The target is HsaB, the reductase subunit of a flavin-dependent monooxygenase.

Target sequence: MNMQTIDPDRFRSVMGAFPTGVAIVATECDGELFGVTINSLTSVSLEPCLLLFCTNEGSATGAAIRKRGLFSVNILGLHQSALSTRFTGTLKRRFDDLPIAFSADGLPLIQGTAAQLCCRVTTVHKAGDHDIILGEVFSGDEAACSPLVFHRGAFGSFQRA

Starting minibinder sequence: SEERRKALDALFKDFSKTIHELERMVQDDEVGDEEKERAEELMEELEEFVFGDMELSQEEMDMAVGWFIAP

All structures and binding effects described here are predicted by computation, and none has been measured.

The first design changes the binder's R to F at position 24, G to M at position 66 and F to M at position 68. The original residues respectively graze target E57 and G58, graze R12 and F150, and rest against T88. The combination is predicted to be damaging. F24 and M66 sit more closely against the target and M68 still meets T88, so losing the aromatic ring may outweigh the added packing.

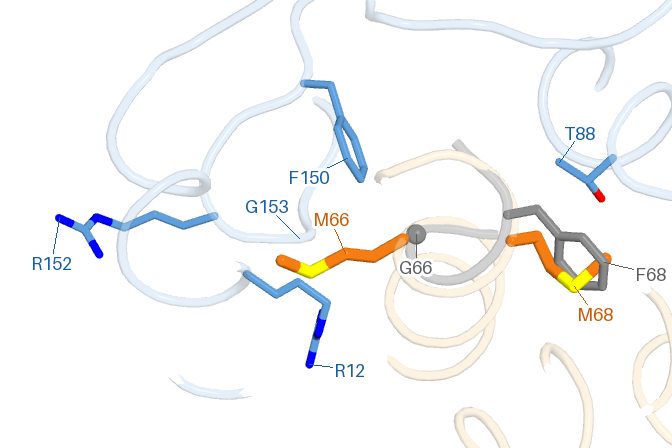
Substitutions G to M at position 66 and F to M at position 68 (old side chains gray, new orange), with target R12, T88 and F150 in blue. Here and below, any dashes link polar atoms that lie close in one sampled model; the text counts only contacts that most of the models share.

The next design substitutes K to G at position 13, which forms a salt bridge with target D9, and F to H at position 68, beside target T88. By the model, binding becomes less likely. H68 retains its contact, but glycine gives up the salt bridge and may loosen the first helix.

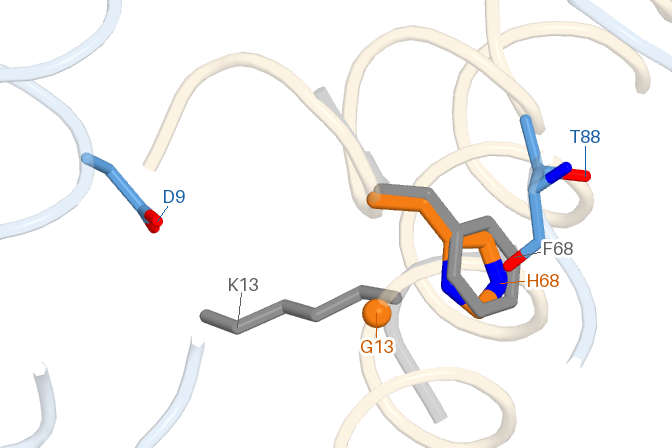
K to G at position 13 and F to H at position 68, near target D9 and T88.

Three substitutions follow: H to I at position 20, Q to E at position 58 and D to A at position 62. H20 hydrogen-bonds to target N56, Q58 has no stable partner, and D62 lies against target F155. The set is predicted to be advantageous and is carried forward. I20 rests on N56 without the hydrogen bond, E58 remains free, and A62 meets both A154 and F155 of the target. Removing a charge from this nonpolar patch plausibly helps, although no substitution is isolated.

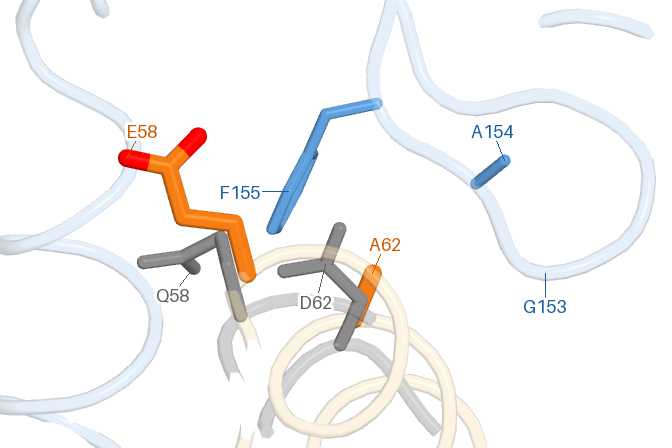
D to A at position 62 and Q to E at position 58, with target A154 and F155.

On this new background come Q to N at position 27, F to Y at position 51 and A to M at position 70. Q27 touches target A60, F51 touches T85, and A70 brushes R12 and N39. The model tolerates the changes, but they are not kept. Y51 adds a hydrogen bond to target T88 without evident net benefit, while M70 only skims N39.

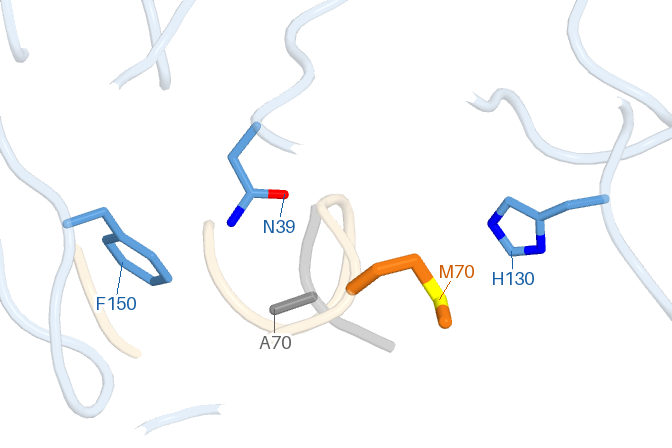
A to M at position 70, near target N39, H130 and F150.

Another design combines L to F at position 11, R to A at position 24 and Q to N at position 27. L11 has no lasting target contact, R24 grazes target G58, and Q27 meets A60. Predicted binding is essentially unchanged, and the design is set aside. N27 gains a hydrogen bond to the G58 backbone, perhaps merely replacing one to water.

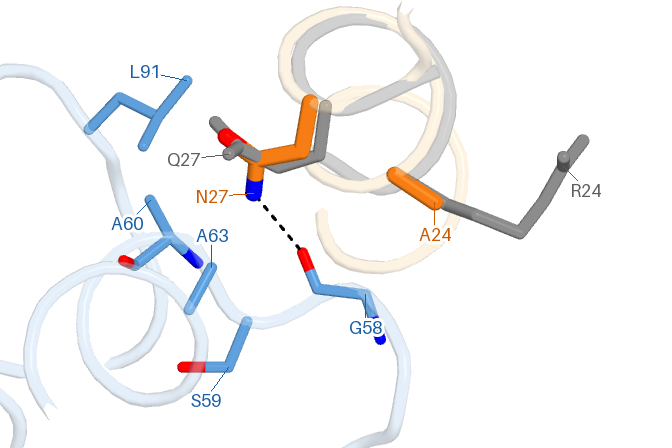
Q to N at position 27 and R to A at position 24, beside target G58 and A60.

In the third helix, M to A at position 63 accompanies V to S at position 65. M63 lightly touches target R12 and G153, whereas V65 nestles among S84, T85, T88 and F155. The pair is predicted to be severely damaging, and no reliable bound arrangement emerges. A small polar serine probably cannot replace valine in this pocket, although the lost methionine may also matter.

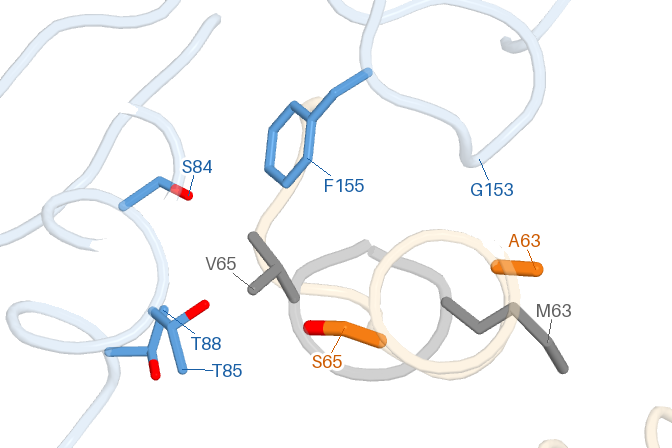
V to S at position 65 and M to A at position 63, overlaid on the earlier pose near target T85 and F155.

R to A at position 24 and Q to N at position 27, next to target G58 and A60, return with F to Y at position 49, which has no steady target partner. The design is about as likely to bind, by the model, and is not retained. N27 again bonds to the G58 backbone, and Y49 stays out of the interface.

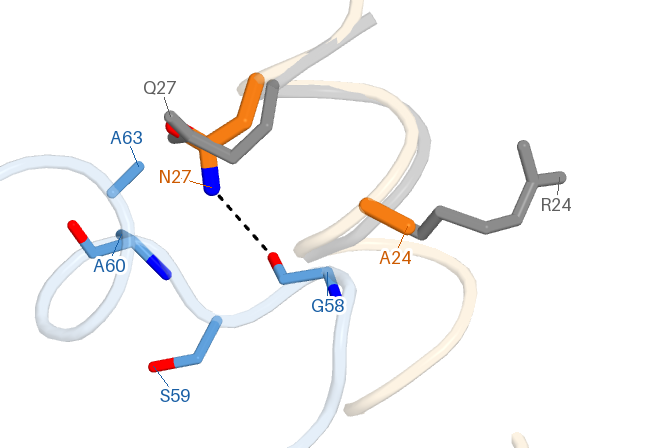
R to A at position 24 and Q to N at position 27, with target G58, S59 and A60.

The following design makes E to R at position 44, F to I at position 68 and I to V at position 69. E44 pairs with target R93, F68 meets T88, and I69 lies against T37, N39 and F150. The prediction is damaging. R44 touches target L91 but loses the salt bridge, I68 keeps T88, and V69 exchanges F150 for I38. Both charge reversal and smaller nonpolar side chains could contribute.

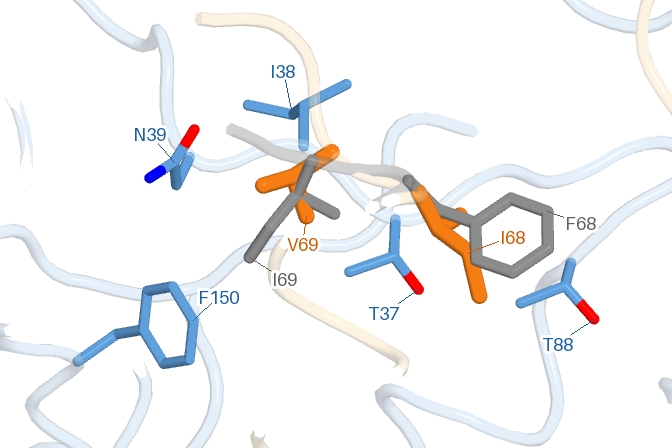
I to V at position 69 and F to I at position 68, near target T37, T88 and F150.

K to R at position 13 alters the partner of target D9, while M to K at position 43 alters a residue currently without a stable target contact. This design is less likely to bind, by the model. R13 preserves the salt bridge and K43 gains no partner, so the contacts do not explain the decline.

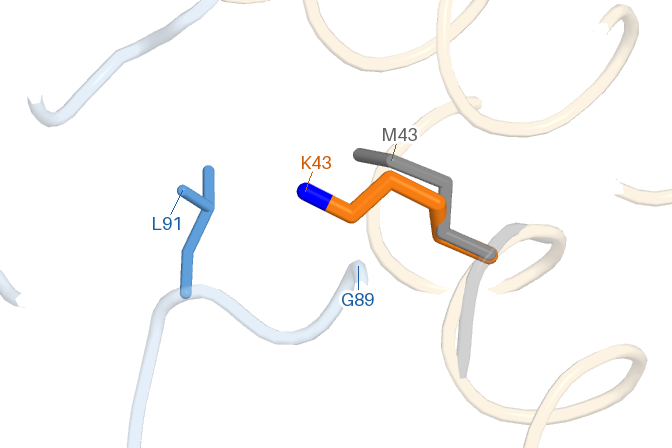
M to K at position 43, with target G89 and L91.

Next, Q to N at position 27 joins A to E at position 62 and A to N at position 70. Q27 meets target A60, A62 sits against A154 and F155, and A70 brushes R12 and N39. Together they are predicted to be damaging. E62 loses A154, and N70 only skims N39. Since N27 is tolerated elsewhere, the acid restored at position 62 is a reasonable suspect.

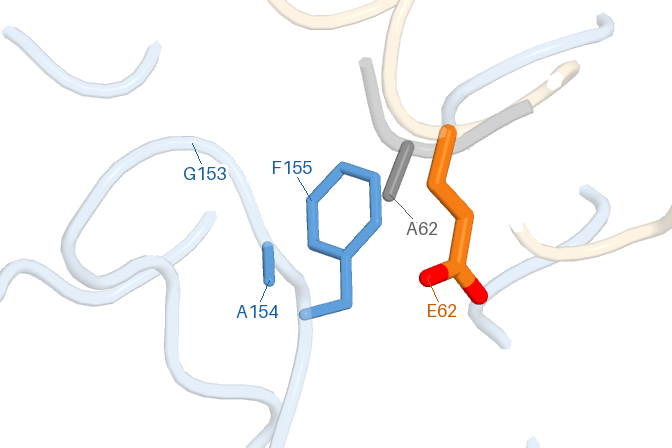
A to E at position 62, beside target A154 and F155.

F to Y at position 51, against target T85, is now paired with I to N at position 69, against target T37, N39 and F150. Modelled binding becomes less likely. Y51 again bonds to target T88, but N69 keeps only N39. Because Y51 appears in a tolerated design, the loss of isoleucine's nonpolar packing is the likelier cause.

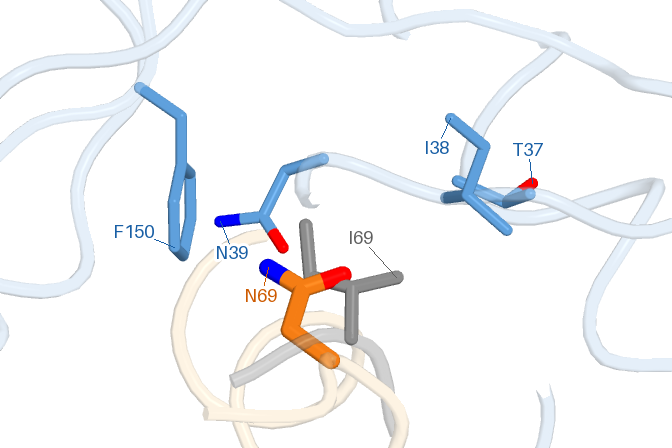
I to N at position 69, near target T37, N39 and F150.

A further design carries E to Q at position 44, F to L at position 51 and G to A at position 66. The old residues respectively pair with target R93, rest on T85, and graze R12 and F150. The model finds this damaging. L51 retains T85 and A66 meets F150, but neutral Q44 loses the salt bridge, again suggesting that an acid suits this position.

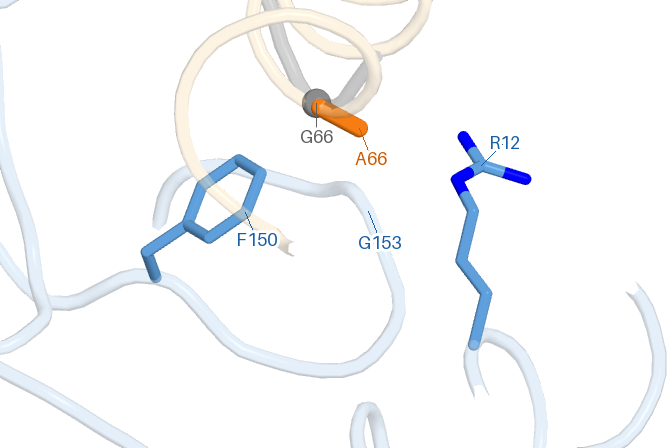
G to A at position 66, with target R12 and F150.

R to A at position 24 and F to Y at position 51 are then combined with A to L at position 64. R24 skims target G58, F51 touches T85, and A64 has no steady partner. Predicted to be advantageous, this becomes the best design so far. Y51 lies against target T85 and G89 and hydrogen-bonds to T88 and the G89 backbone, while L64 just reaches T85. As A24 and Y51 bring no gain in earlier combinations, leucine may help seat the tyrosine.

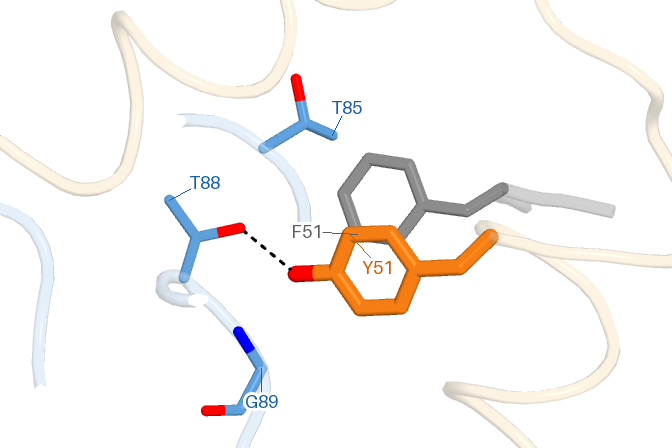
F to Y at position 51, beside target T85, T88 and G89.

From there, a design introduces E to Y at position 48, A to S at position 62 and P to D at position 71. E48 forms a salt bridge with target R93, A62 meets A154 and F155, and P71 rests on F11 and R12. Binding is far less likely, by the model, which cannot place the binder with confidence. Removing a charge pair while making two nonpolar contacts polar may be too costly.

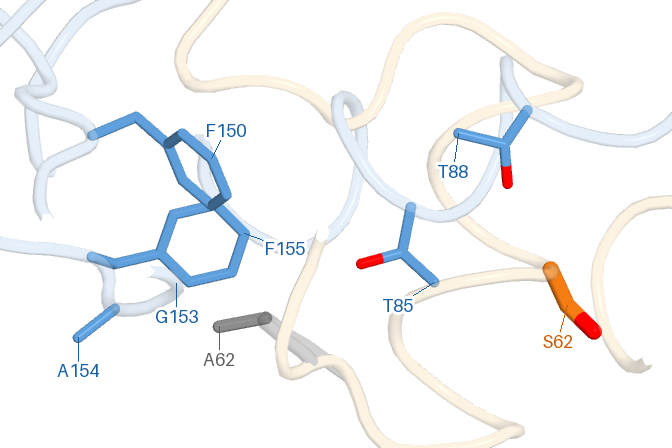
A to S at position 62, superimposed on the earlier pose near target A154 and F155.

F to W at position 68 and P to H at position 71 enlarge the residues touching target T88 and target F11 and R12, respectively. The effect is predicted to be damaging. W68 additionally reaches target V36, and the H71 backbone bonds to target H130, but the proline's contacts disappear and binder I69 loses target T37. The extra bulk may displace the binder's tail.

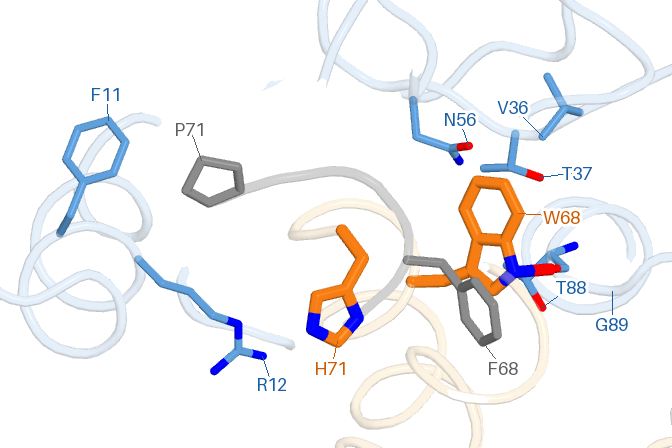
F to W at position 68 and P to H at position 71, with target F11, V36 and T88.

The next substitutions are E to K at position 23, E to D at position 47 and Y to H at position 51. E23 hydrogen-bonds to the backbone of target A60, E47 to T90 and L91, and Y51 to T88 and G89. The predicted damage is large, leaving no trustworthy complex. These bonds probably depend on side-chain reach and charge, though the three effects cannot be separated.

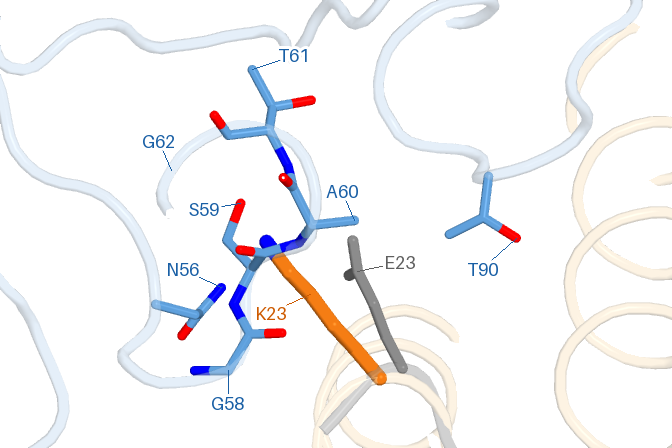
E to K at position 23, placed on the earlier pose near target S59, A60 and T90.

E to D at position 58 shortens a residue now hydrogen-bonded to target S81, and A to R at position 70 lengthens one that brushes target N39. The pair is predicted to be tolerated but is not adopted. D58 loses its bond, R70 only grazes target N39 and F150, and the binder's G66 backbone gains a bond to target R12, possibly in compensation.

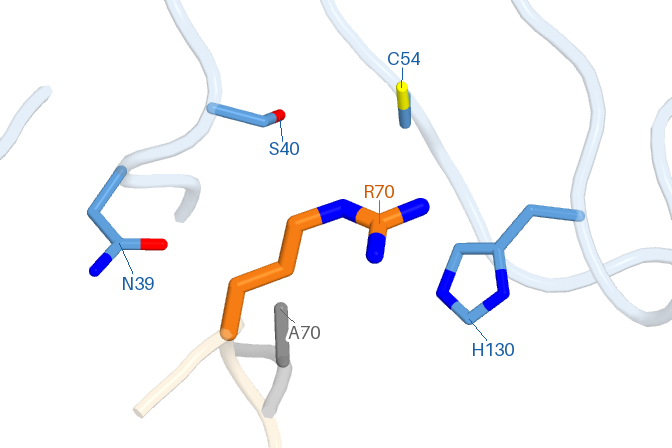
A to R at position 70, near target N39, S40 and H130.

Another design makes Y to E at position 51, F to K at position 68 and P to Y at position 71. Y51 engages target T85, T88 and G89, F68 meets T88, and P71 touches F11 and R12. By the model it is much less likely to bind, and its placement is uncertain. Putting charges where two aromatic rings lie against the target is a plausible cause.

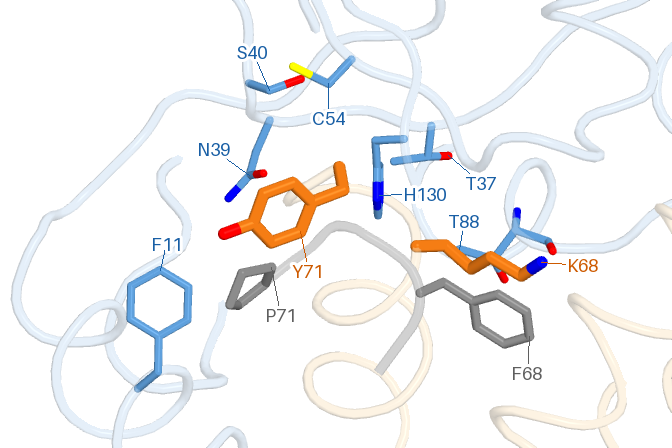
P to Y at position 71 and F to K at position 68, overlaid on the earlier pose with target F11 and T88.

G to Y at position 66 is tried with A to M at position 70. G66 only skims target R12 and F150, and A70 skims N39. The pair is predicted to be advantageous and is kept. Y66 lies against target R12 and G153, bonds to R12 through its own backbone, and hydrogen-bonds to the S13 backbone. M70 settles against target S40 and H130, although binder V65 loses target T88 and F155. Both larger residues appear to fill unused space. M70 brings no gain in an earlier combination, so the benefit may depend on tyrosine.

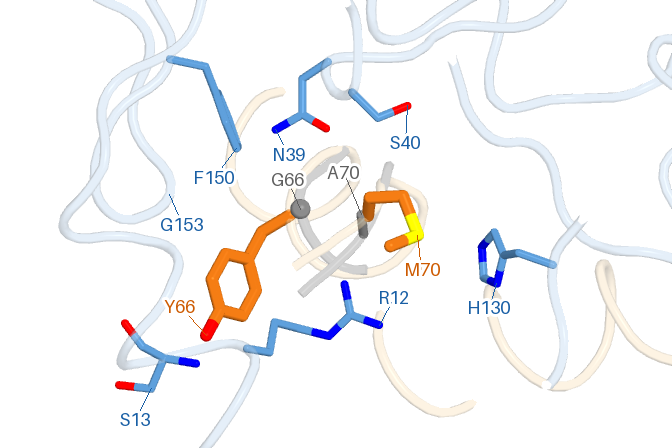
G to Y at position 66 and A to M at position 70, with target R12, S13, S40 and H130.

This design is the best overall, with a confidently modelled interface, and is predicted to be far more likely to bind than the start. It carries the new residues I20, A24, Y51, E58, A62, L64, Y66 and M70.

Final sequence: SEERRKALDALFKDFSKTIIELEAMVQDDEVGDEEKERAEELMEELEEFVYGDMELSEEEMAMLVYWFIMP

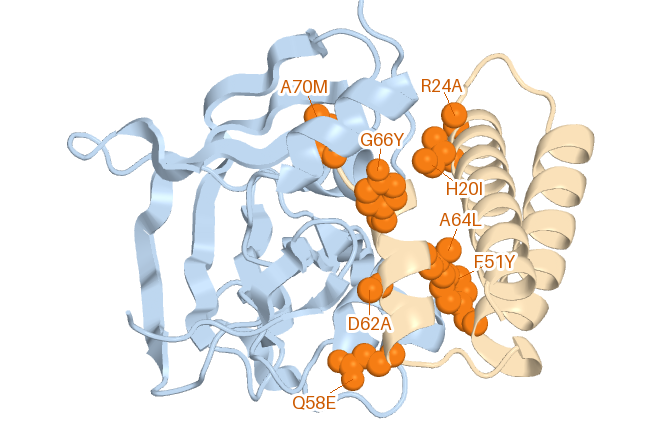
The final complex, with the target pale blue, the binder pale orange and side chains that differ from the start as orange spheres.

The predictions favor a binder whose third helix and tail present a largely nonpolar face: a small A62 against target A154 and F155, V65 near T85, F68 on T88, I69 against T37 and F150, and P71 on F11 and R12. Tyrosines at binder positions 51 and 66 combine packing with hydrogen bonds, and are favored in the company of L64 and M70. Around this face, the model prefers lysine at position 13 opposite target D9, glutamates at 44 and 48 opposite target R93, and glutamates at 23 and 47 that reach the backbone of the target's loops.

The designs predicted to fare worse put polar residues at binder positions 62, 65 or 69, replace F68 or P71, or disturb those four glutamates. Because substitutions are always tested in groups, these preferences remain inferences, and an added contact alone does not reliably improve predicted binding.